# Fitting a Nanobody to a Greasy Strand Surface on Acetate CoA-Transferase YdiF

## The starting design and how it sits

The target is acetate CoA-transferase YdiF from a Clostridiales bacterium, or possibly one domain of it. Enzymes of this family move coenzyme A from one acid to another. The binder is a nanobody, a single antibody domain that recognizes its target mainly through three loops, CDR1, CDR2 and CDR3. Its residues are numbered sequentially along the chain, not by an antibody scheme.

Target sequence: MAQQFDFYDGGGIKTCFMGGYEVDRYGNVNAHVVNKRFAGIGGFANITTATPNVVFCMTFTAIGLAAERNDGGIKIAHEGKTPKFKPEIEAISFSAKHARLRGQRVLYVTERCVFELGEQGLELMEVYPGIDLNRDILERLDFMPGIRPGIE

Starting nanobody sequence: QVQLVESGGRLVQTGGSLRLSCAASGDTFSIFLMGWFRQAPGKEREFVAAILWGGGTTYYADSVAGRFTISRDNAKNTVALQMNSLKPEDTAIYYCAALVINPDFGYYQYWGQGTQVTVSS

The predicted pose of the binder on its target:
């Protein structure tokens, strides 16, 4: 199930923000892309192929996920039943291979961590305060992502 | 529900500086990013700046890059926009926005009521 949302980078087409349904270890995305028409651009364009920076926003898991935020950071009160980051996805609306060929920077922002598209696929670049790398991220994946040094 | 309240808009001279603030309240735990948009009379609302709530990565429209700085205070659930070297073209109503993603109920954008910034010659 996907919901449309409106978000766009005004001025120039440098960064787009989108929702994602699922992502695989290679960085491919099954996404629902909703773009508002930019003033002065003319017709509607596929903004994901036209921007140097693409940011996918999605939860790490779905179905029952409950998280809390306090002074100590983020706590997963109830873990979602359904993973949204998988070893491989079938329906690809955004190709990691083509994004690398276009020289795009791609981020995958969740409630608990941020991945970036690297040469080998997903690289974990940030773990939010309060989140345990092993319990809340790595143990929830059926694949091993790249991990940036000093991540914790 | 998330509620956003902007403050700080006023009249300033060309070349001046101004700091806007936006406080978020309510169910803020699912905020993914916050940002600023603006709308001049007779124009469509346009993106100004955004900041990722968890990590602090920032994004700017070309028209404000180098002049505006977005920042956040997660303890206070506030985001600020420091605007320097203001130009008449920056005159607009500035809106705070938040993107909230709930895995069970979807994706939501919340908007503040706006704060007027006027840059005179």
């Amino acid at each position: 199930m996907a919901q449309q949302f409106d978000f766009y980078d005004g001025g120039g087409i440098k960064t787009c923000f989108m929702g994602g349904y699922e992502v695989d270890r290679y960085g491919n995305v099954n996404a629902h892309v909703v773009n508002k028409r930019f003033a002065g651009i003319g017709g509607f364009a596929n903004i994901t192929t036209a921007t140097p920076n693409v940011v996918f926003c999605m939860t790490f898991t779905a179905i029952g996920l409950a998280a809390e935020r306090n002074d100590g950071g983020i706590k997963i009160a109830h873990e979602g039943k359904t993973p949204k980051f998988k070893p491989e996805i079938e329906a690809i609306s955004f190709s990691a291979k083509h994004a690398r060929l276009r020289g795009q920077r791609v981020l995958y922002v969740t409630e608990r961590c941020v991945f970036e598209l690297g040469e080998q696929g997903l690289e974990l670049m940030e773990v939010y305060p309060g989140i345990d790398l092993n319990r809340d991220i790595l143990e929830r994946l059926d694949f091993m992502p790249g991990i940036r040094p000093g991540i914790e | 529900q998330v509620q956003l309240v902007e403050s700080g808009g006023r009249l300033v001279q060309t070349g001046g500086s101004l700091r806007l603030s936006c406080a978020a309240s309510g169910d803020t735990f699912s905020i993914f990013l916050m940002g600023w948009f603006r709308q001049a009379p007779g124009k469509e609302r346009e993106f100004v700046a955004a900041i990722l709530w968890g990590g602090g990565t920032t994004y700017y429209a070309d028209s404000v890059a180098g002049r505006f700085t977005i920042s956040r205070d997660n303890a206070k659930n506030t985001v600020a926009l420091q605007m320097n070297s203001l130009k008449p073209e920056d005159t607009a109503i500035y809106y705070c926005a938040a993107l909230v993603i709930n895995p069970d109920f979807g994706y939501y954008q919340y908007w503040g009521q706006g704060t007027q910034v006027t840059v005179s010659s």

Every structure and every outcome described here was computed, not measured, and any of them could be mistaken.

In the starting model, all three loops met the target. From CDR1, F29 lay against the target's A67 and E68, F32 against M58, T59, V109, T110 and E111, and L33 against F7 and F17. From CDR2, L52 touched the target's V109, while Y59 reached T15, F17 and V55. CDR3 brought L99 to the target's F5 and C57, and P103 to T59, A62 and L65. Its D104 side chain hydrogen-bonded to the backbone of I63 and G64, and its Y107 side chain to the backbone of G20. Beside the loops, the binder's D62 formed a salt bridge with the target's K14. Much of the contact was therefore apolar, with polar links around it.

Each mutant below was built on the current lead, the best-ranked design up to that point, and compared with it.

## F32→S

The first change replaced a large aromatic residue in CDR1 with a small polar one. F32 had touched five target residues: M58, T59, V109, T110 and E111.

The mutant ranked lower, and the starting design remained the current lead. S32 could not be placed reliably in the model, so its contacts are unknown. A likely reason is that serine is too small and polar to replace the phenylalanine's broad apolar contact.

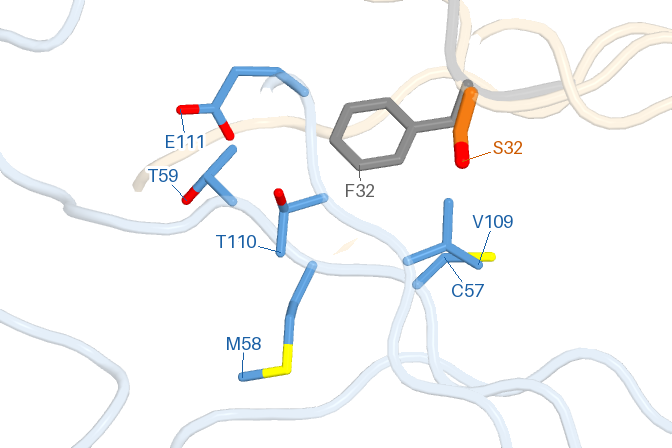
F32→S in close-up, with the old side chain in gray, the new one in orange and the target's C57, M58, T59, V109, T110 and E111 in blue. In every panel, a dashed line is a polar contact in that particular model; only those that persist from model to model count as bonds in the text.

## Y59→F

This change in CDR2 removed a single hydroxyl group and kept the aromatic ring. Y59 had rested on the target's T15, F17 and V55.

The change was predicted to strengthen binding by a large margin, and the mutant became the current lead. F59 kept all three contacts and added the target's L107. Elsewhere, the binder's W53 gained contact with Y128, while F47 lost Y8. Losing a polar group probably suited a site lined by F17, V55 and L107.

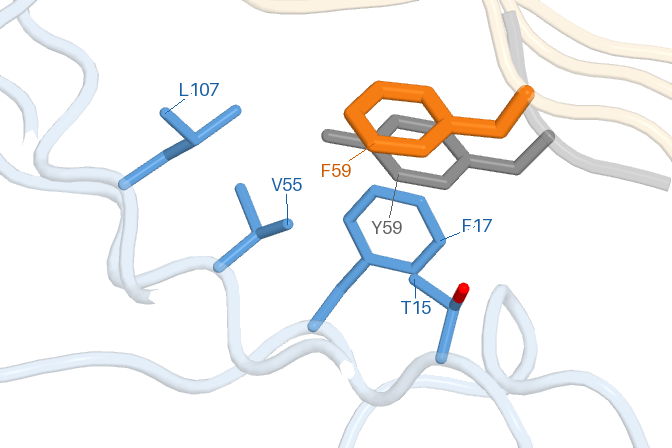
Y59→F in close-up, with the target's T15, F17, V55 and L107.

## L33→W

In CDR1, L33 touched the target's F7 and F17. The change put a much larger aromatic side chain in its place.

Binding was predicted to weaken, so the design with F59 stayed the current lead. W33 still touched the target's F17 but no longer F7. The bulk of tryptophan may have been too great for the space leucine had filled.

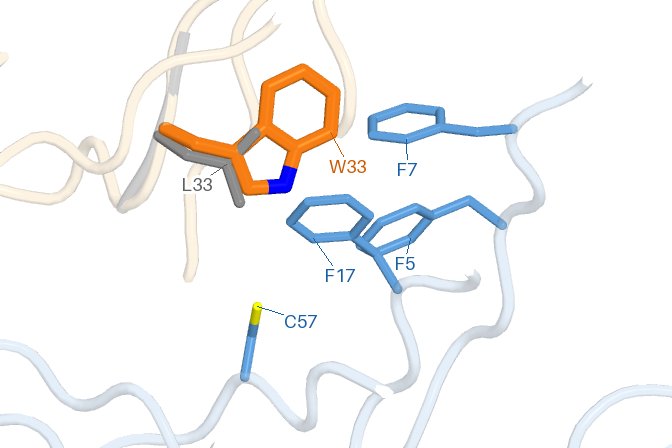
L33→W in close-up, with the target's F5, F7, F17 and C57.

## Y107→W

Here one aromatic residue in CDR3 replaced another. Y107 lay against the target's G19, and its side chain hydrogen-bonded to the backbone of G20 and C57.

The mutant ranked about level with the current lead, which was kept. W107 touched the target's M18, G19 and C57 but made neither hydrogen bond. The binder's G56 gained a backbone hydrogen bond to E126, while W53 lost Y128 and F59 lost T15. Wider aromatic contact may roughly have offset the lost hydrogen bonds.

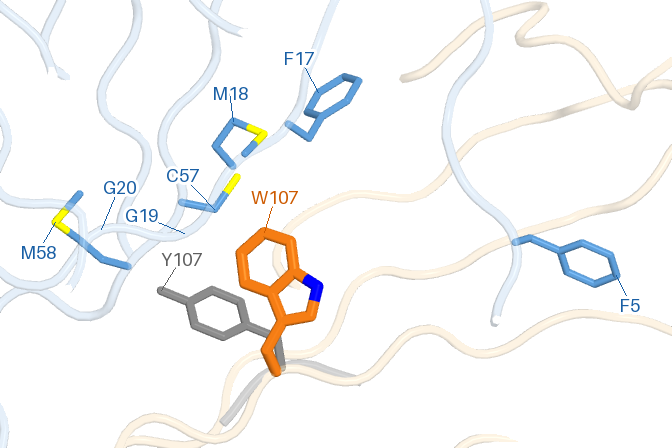
Y107→W in close-up, with the target's F5, F17, M18, G19, G20, C57 and M58.

## W53→L, G54→S, F59→H and L99→R

Three of these changes fell in CDR2 and one in CDR3. W53 had touched the target's R69, I74 and Y128, and G54 had come only marginally near E126 and Y128. F59 covered T15, F17, V55 and L107, and L99 lay against F7 and C57.

Together the changes were predicted to be very harmful, and the current lead did not change. The model gave no trustworthy placement for any of the four new residues. Arginine's charge beside the apolar F7 may have contributed, but the four effects cannot be separated.

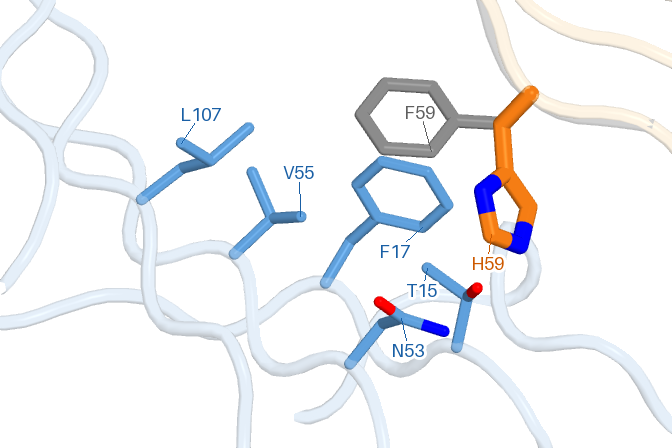
F59→H in close-up, with the mutant laid onto the earlier design's pose and the target's T15, F17, N53, V55 and L107 shown.

## F29→T, L52→I, T57→W and I101→V

These changes spanned all three loops. F29 lay on the target's R69 and made a backbone hydrogen bond to it. L52 touched V109, T57 only grazed L107, M125 and E126, and I101 rested on C57.

The mutant ranked higher and became the current lead. T29 kept the backbone hydrogen bond to the target's R69, and I52 kept V109. W57 now lay against R105, L107, V114 and M125, with a hydrogen bond to E126. V101 touched M58 instead of C57, while the binder's F32 gained C57. The large new contact made by W57 is a plausible source of the gain, though no mutant tested it alone.

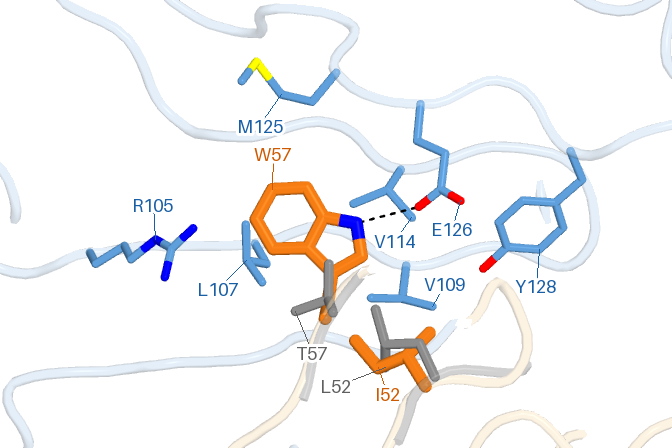
T57→W and L52→I in close-up, with the target's R105, L107, V109, V114, M125, E126 and Y128.

## L99→F

This CDR3 change exchanged a branched apolar side chain for an aromatic one. L99 touched the target's F5, F7 and C57.

The mutant ranked lower, leaving the current lead in place. F99 made only slight contact with the target's F17, and the whole binder shifted. V101 gained C57, but F37 lost D6, F47 lost D9 and W53 lost Y128. The larger ring probably did not fit where leucine had.

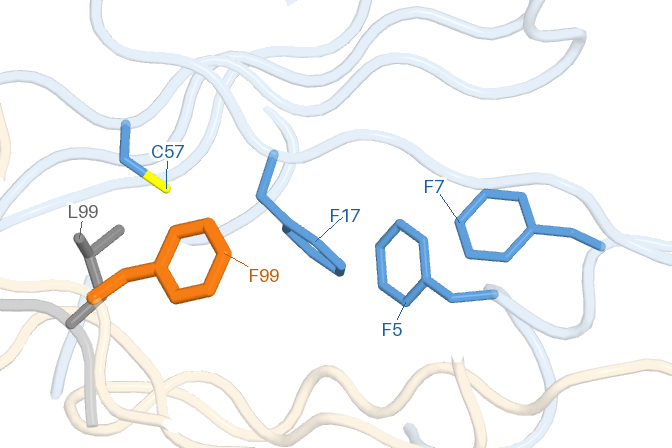
L99→F in close-up, with the target's F5, F7, F17 and C57.

## N102→Y and Y107→R

Both changes lay in CDR3. N102 had no lasting contact with the target. Y107 touched F5 and G19, and its side chain hydrogen-bonded to the backbone of G20 and C57.

The pair was predicted to be helpful, and the mutant became the current lead. Yet Y102 also lacked a lasting target contact, and R107 kept only G19. V101 gained C57, while F37 and W111 each lost D6 and F47 lost D9. These contacts do not explain the improvement, nor do they show which change brought it.

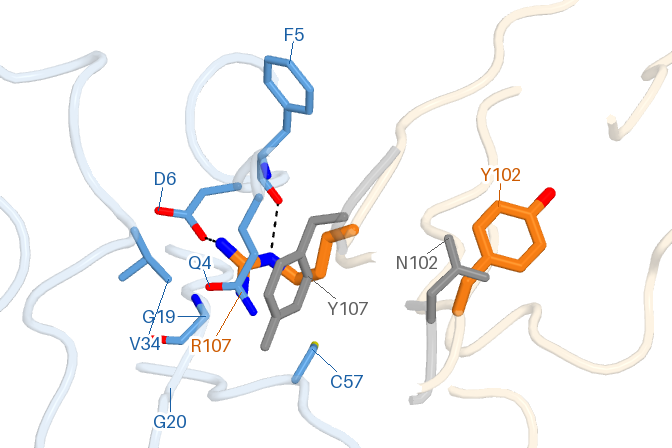
Y107→R and N102→Y in close-up, with the target's Q4, F5, D6, G19, G20, V34 and C57.

## T29→S, L33→R, D104→P and R107→H

Two changes fell in CDR1 and two in CDR3. T29 touched the target's A67 and E68 and made a backbone hydrogen bond to R69. L33 lay on F7 and F17. The D104 side chain hydrogen-bonded to the backbone of I63 and G64 and also touched I63, and R107 touched G19.

The mutant ranked far lower, so the lead carried forward was unchanged. None of the new side chains had a dependable position in the model. Proline cannot make the side-chain hydrogen bonds that D104 made, which may be part of the reason, but the changes were not tested apart.

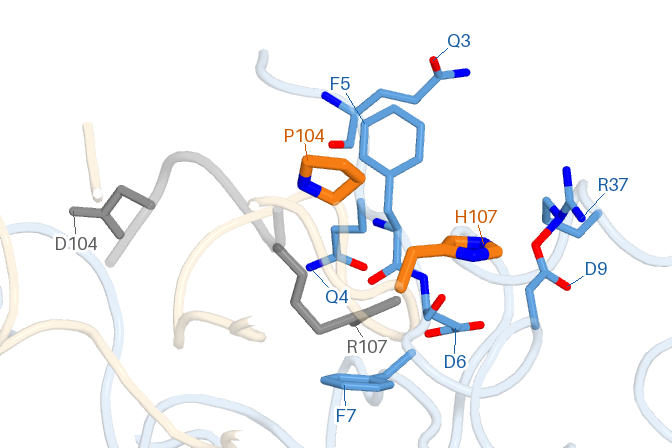
R107→H and D104→P in close-up, with the mutant laid onto the earlier design's pose and the target's Q3, Q4, F5, D6, F7, D9 and R37 shown.

## F32→L, L33→Y, D104→L and Y108→F

F32 now touched the target's C57, M58, T59, V109, T110 and E111, while L33 covered F7 and F17. D104 held the backbone of I63 and G64 through its side chain, and Y108 touched A2.

Binding was predicted to weaken greatly, and the current lead stood. L32 lost the target's T59 and V109, whereas Y33 and F108 kept the contacts of the residues they replaced. Y110 gained A2. L104 had no lasting contact. Leucine cannot replace aspartate's hydrogen bonds, a likely contributor in this combined result.

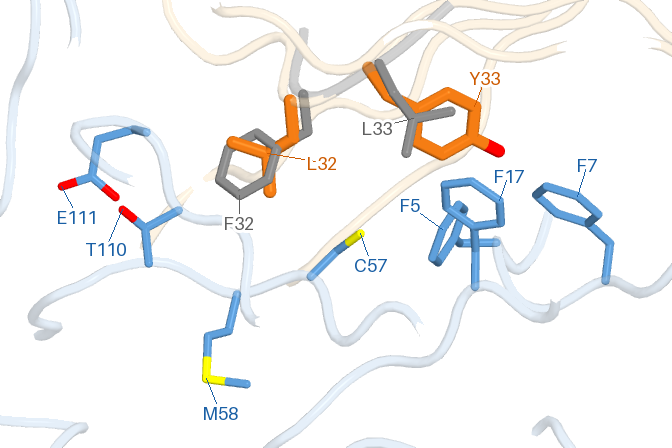
F32→L and L33→Y in close-up, with the target's F5, F7, F17, C57, M58, T110 and E111.

## A50→V, F59→V, R107→K and Y108→E

The first two changes were in CDR2 and the others in CDR3. A50 touched the target's F17, and F59 covered T15, F17, N53, V55 and L107. R107 lay on G19 and Y108 on A2.

This combination was predicted to be very harmful and was not carried forward. V50 kept the target's F17, and K107 touched F5 and G19. V59 had only a trace of contact with T15, and E108 had none that lasted. T29 lost its backbone hydrogen bond to R69 and W53 lost Y128, although G56 gained a backbone hydrogen bond to E126. Valine's smaller size may explain the contact lost at position 59, but not necessarily the whole outcome.

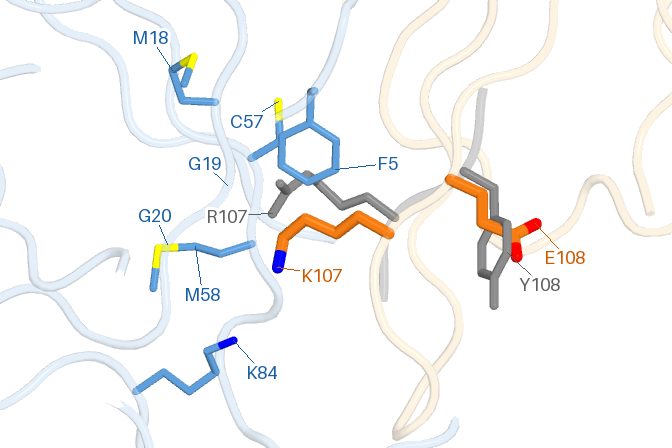
R107→K and Y108→E in close-up, with the target's F5, M18, G19, G20, C57, M58 and K84.

## T29→P, W53→H, L99→I and P103→A

T29 touched the target's A67 and E68 and made a backbone hydrogen bond to R69. W53 covered R69, G73 and Y128, L99 touched F7 and C57, and P103 lay on T59 and L65.

The mutant ranked lower, and the current lead was retained. P29 touched A67, E68 and R69, but the backbone hydrogen bonds from positions 28, 29 and 31 to R69 all disappeared. H53 barely met R69, I99 exchanged C57 for F17, and A103 kept both contacts of P103. R107 lost G19. The missing hydrogen bonds may have mattered, though the four changes cannot be ranked by blame.

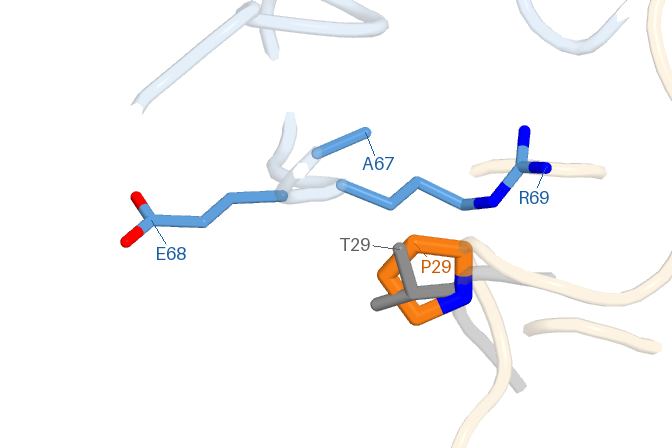
T29→P in close-up, with the target's A67, E68 and R69.

## L99→S and R107→V

Both changes were in CDR3, where L99 touched the target's F7 and C57, and R107 touched G19.

The pair was predicted to weaken binding severely, so the current lead held. S99 touched F5 instead. V107 also touched F5 and formed a backbone-to-backbone hydrogen bond with Q3, while W53 lost Y128. Serine, small and polar, was probably a poor substitute for leucine beside F7, but the share owed to V107 is unknown.

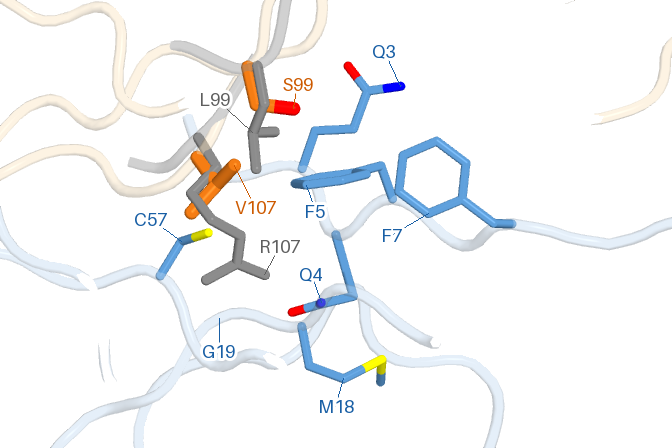
R107→V and L99→S in close-up, with the target's Q3, Q4, F5, F7, M18, G19 and C57.

## F59→Q

This single change in CDR2 put a polar, flexible side chain where an aromatic ring had touched the target's T15, F17, N53, V55 and L107.

The mutant ranked lower and left the current lead unchanged. Q59 formed a hydrogen bond to T15 but lost the other four residues. F47 gained D9, G56 gained a backbone hydrogen bond to E126, and W57 gained F17 while losing R105 and V114. W53 lost Y128. One new hydrogen bond probably could not repay the lost apolar contact.

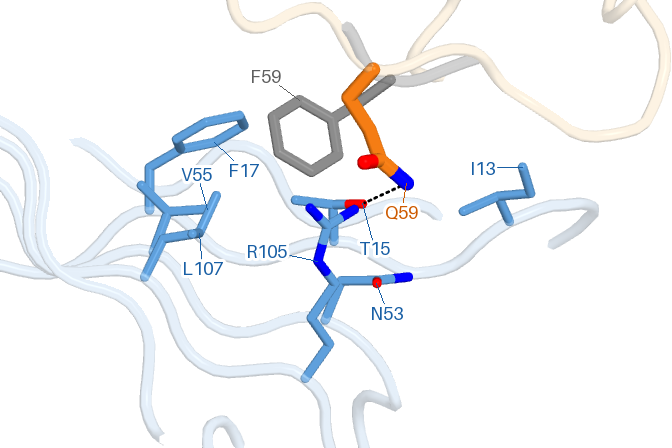
F59→Q in close-up, with the target's I13, T15, F17, N53, V55, R105 and L107.

## L33→S and Y108→F

L33, in CDR1, touched the target's F7 and F17. Y108, in CDR3, touched A2.

Together these changes were predicted to be very harmful, and the current lead was kept. S33 made only faint contact with F17. F108 reached F7 and F17 and made a backbone hydrogen bond to D6, as the binder shifted. L99 gained F17, but P103 lost T59 and L65, and D104 lost its hydrogen bond to the backbone of I63. Serine may have been too small to fill leucine's place, though the two changes remain entangled.

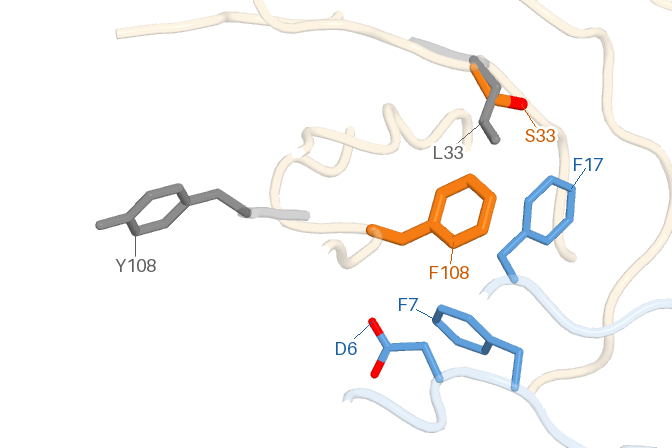
Y108→F and L33→S in close-up, with the old binder laid onto the new pose and the target's D6, F7 and F17 shown.

## The final design

The best design overall was the mutant that introduced Y102 and R107. It differs from the start by F29→T, L52→I, T57→W, Y59→F, I101→V, N102→Y and Y107→R. It ranked far higher than the starting design, and its interface was predicted with confidence.

Final nanobody sequence: QVQLVESGGRLVQTGGSLRLSCAASGDTTSIFLMGWFRQAPGKEREFVAAIIWGGGWTFYADSVAGRFTISRDNAKNTVALQMNSLKPEDTAIYYCAALVVYPDFGRYQYWGQGTQVTVSS

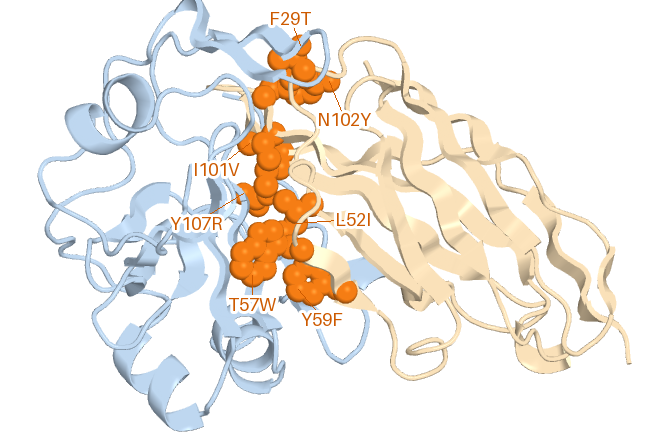
The whole final complex, with the target in pale blue, the binder in pale orange and the side chains that differ from the start as orange spheres.

## What this target wants from a binder

The predictions favor apolar side chains of the right size over the target's central strands. Position 59 gave the clearest lesson: phenylalanine ranked far above tyrosine, and glutamine alone ranked lower. Histidine and valine appeared there only in combinations that also ranked lower.

Leucine was favored at positions 33 and 99, near the target's F7. A larger aromatic side chain alone ranked lower at each, and every other replacement belonged to a losing combination. At position 32, phenylalanine was favored over serine; leucine was tried only in company. Tryptophan at position 57 is promising for its broad contact near the target's L107 and M125, but its benefit was never isolated.

Around this apolar core, the predictions favor keeping D104, whose side chain holds the backbone of the target's I63 and G64, and a CDR1 backbone able to hydrogen-bond to R69. Both lessons are tentative, since changes at 104 and 29 always came with others. So did those at 53 and 108, where tryptophan and tyrosine remain the cautious choices.

Position 107 is less settled. Tyrosine and tryptophan ranked about equally, arginine succeeded only alongside Y102, and histidine, lysine and valine appeared in losing combinations. What to avoid is clearer: polar replacements at 32 and 59, and oversized rings at 33 and 99. Charge near F7 also looks unwise, though it was tested only in combinations.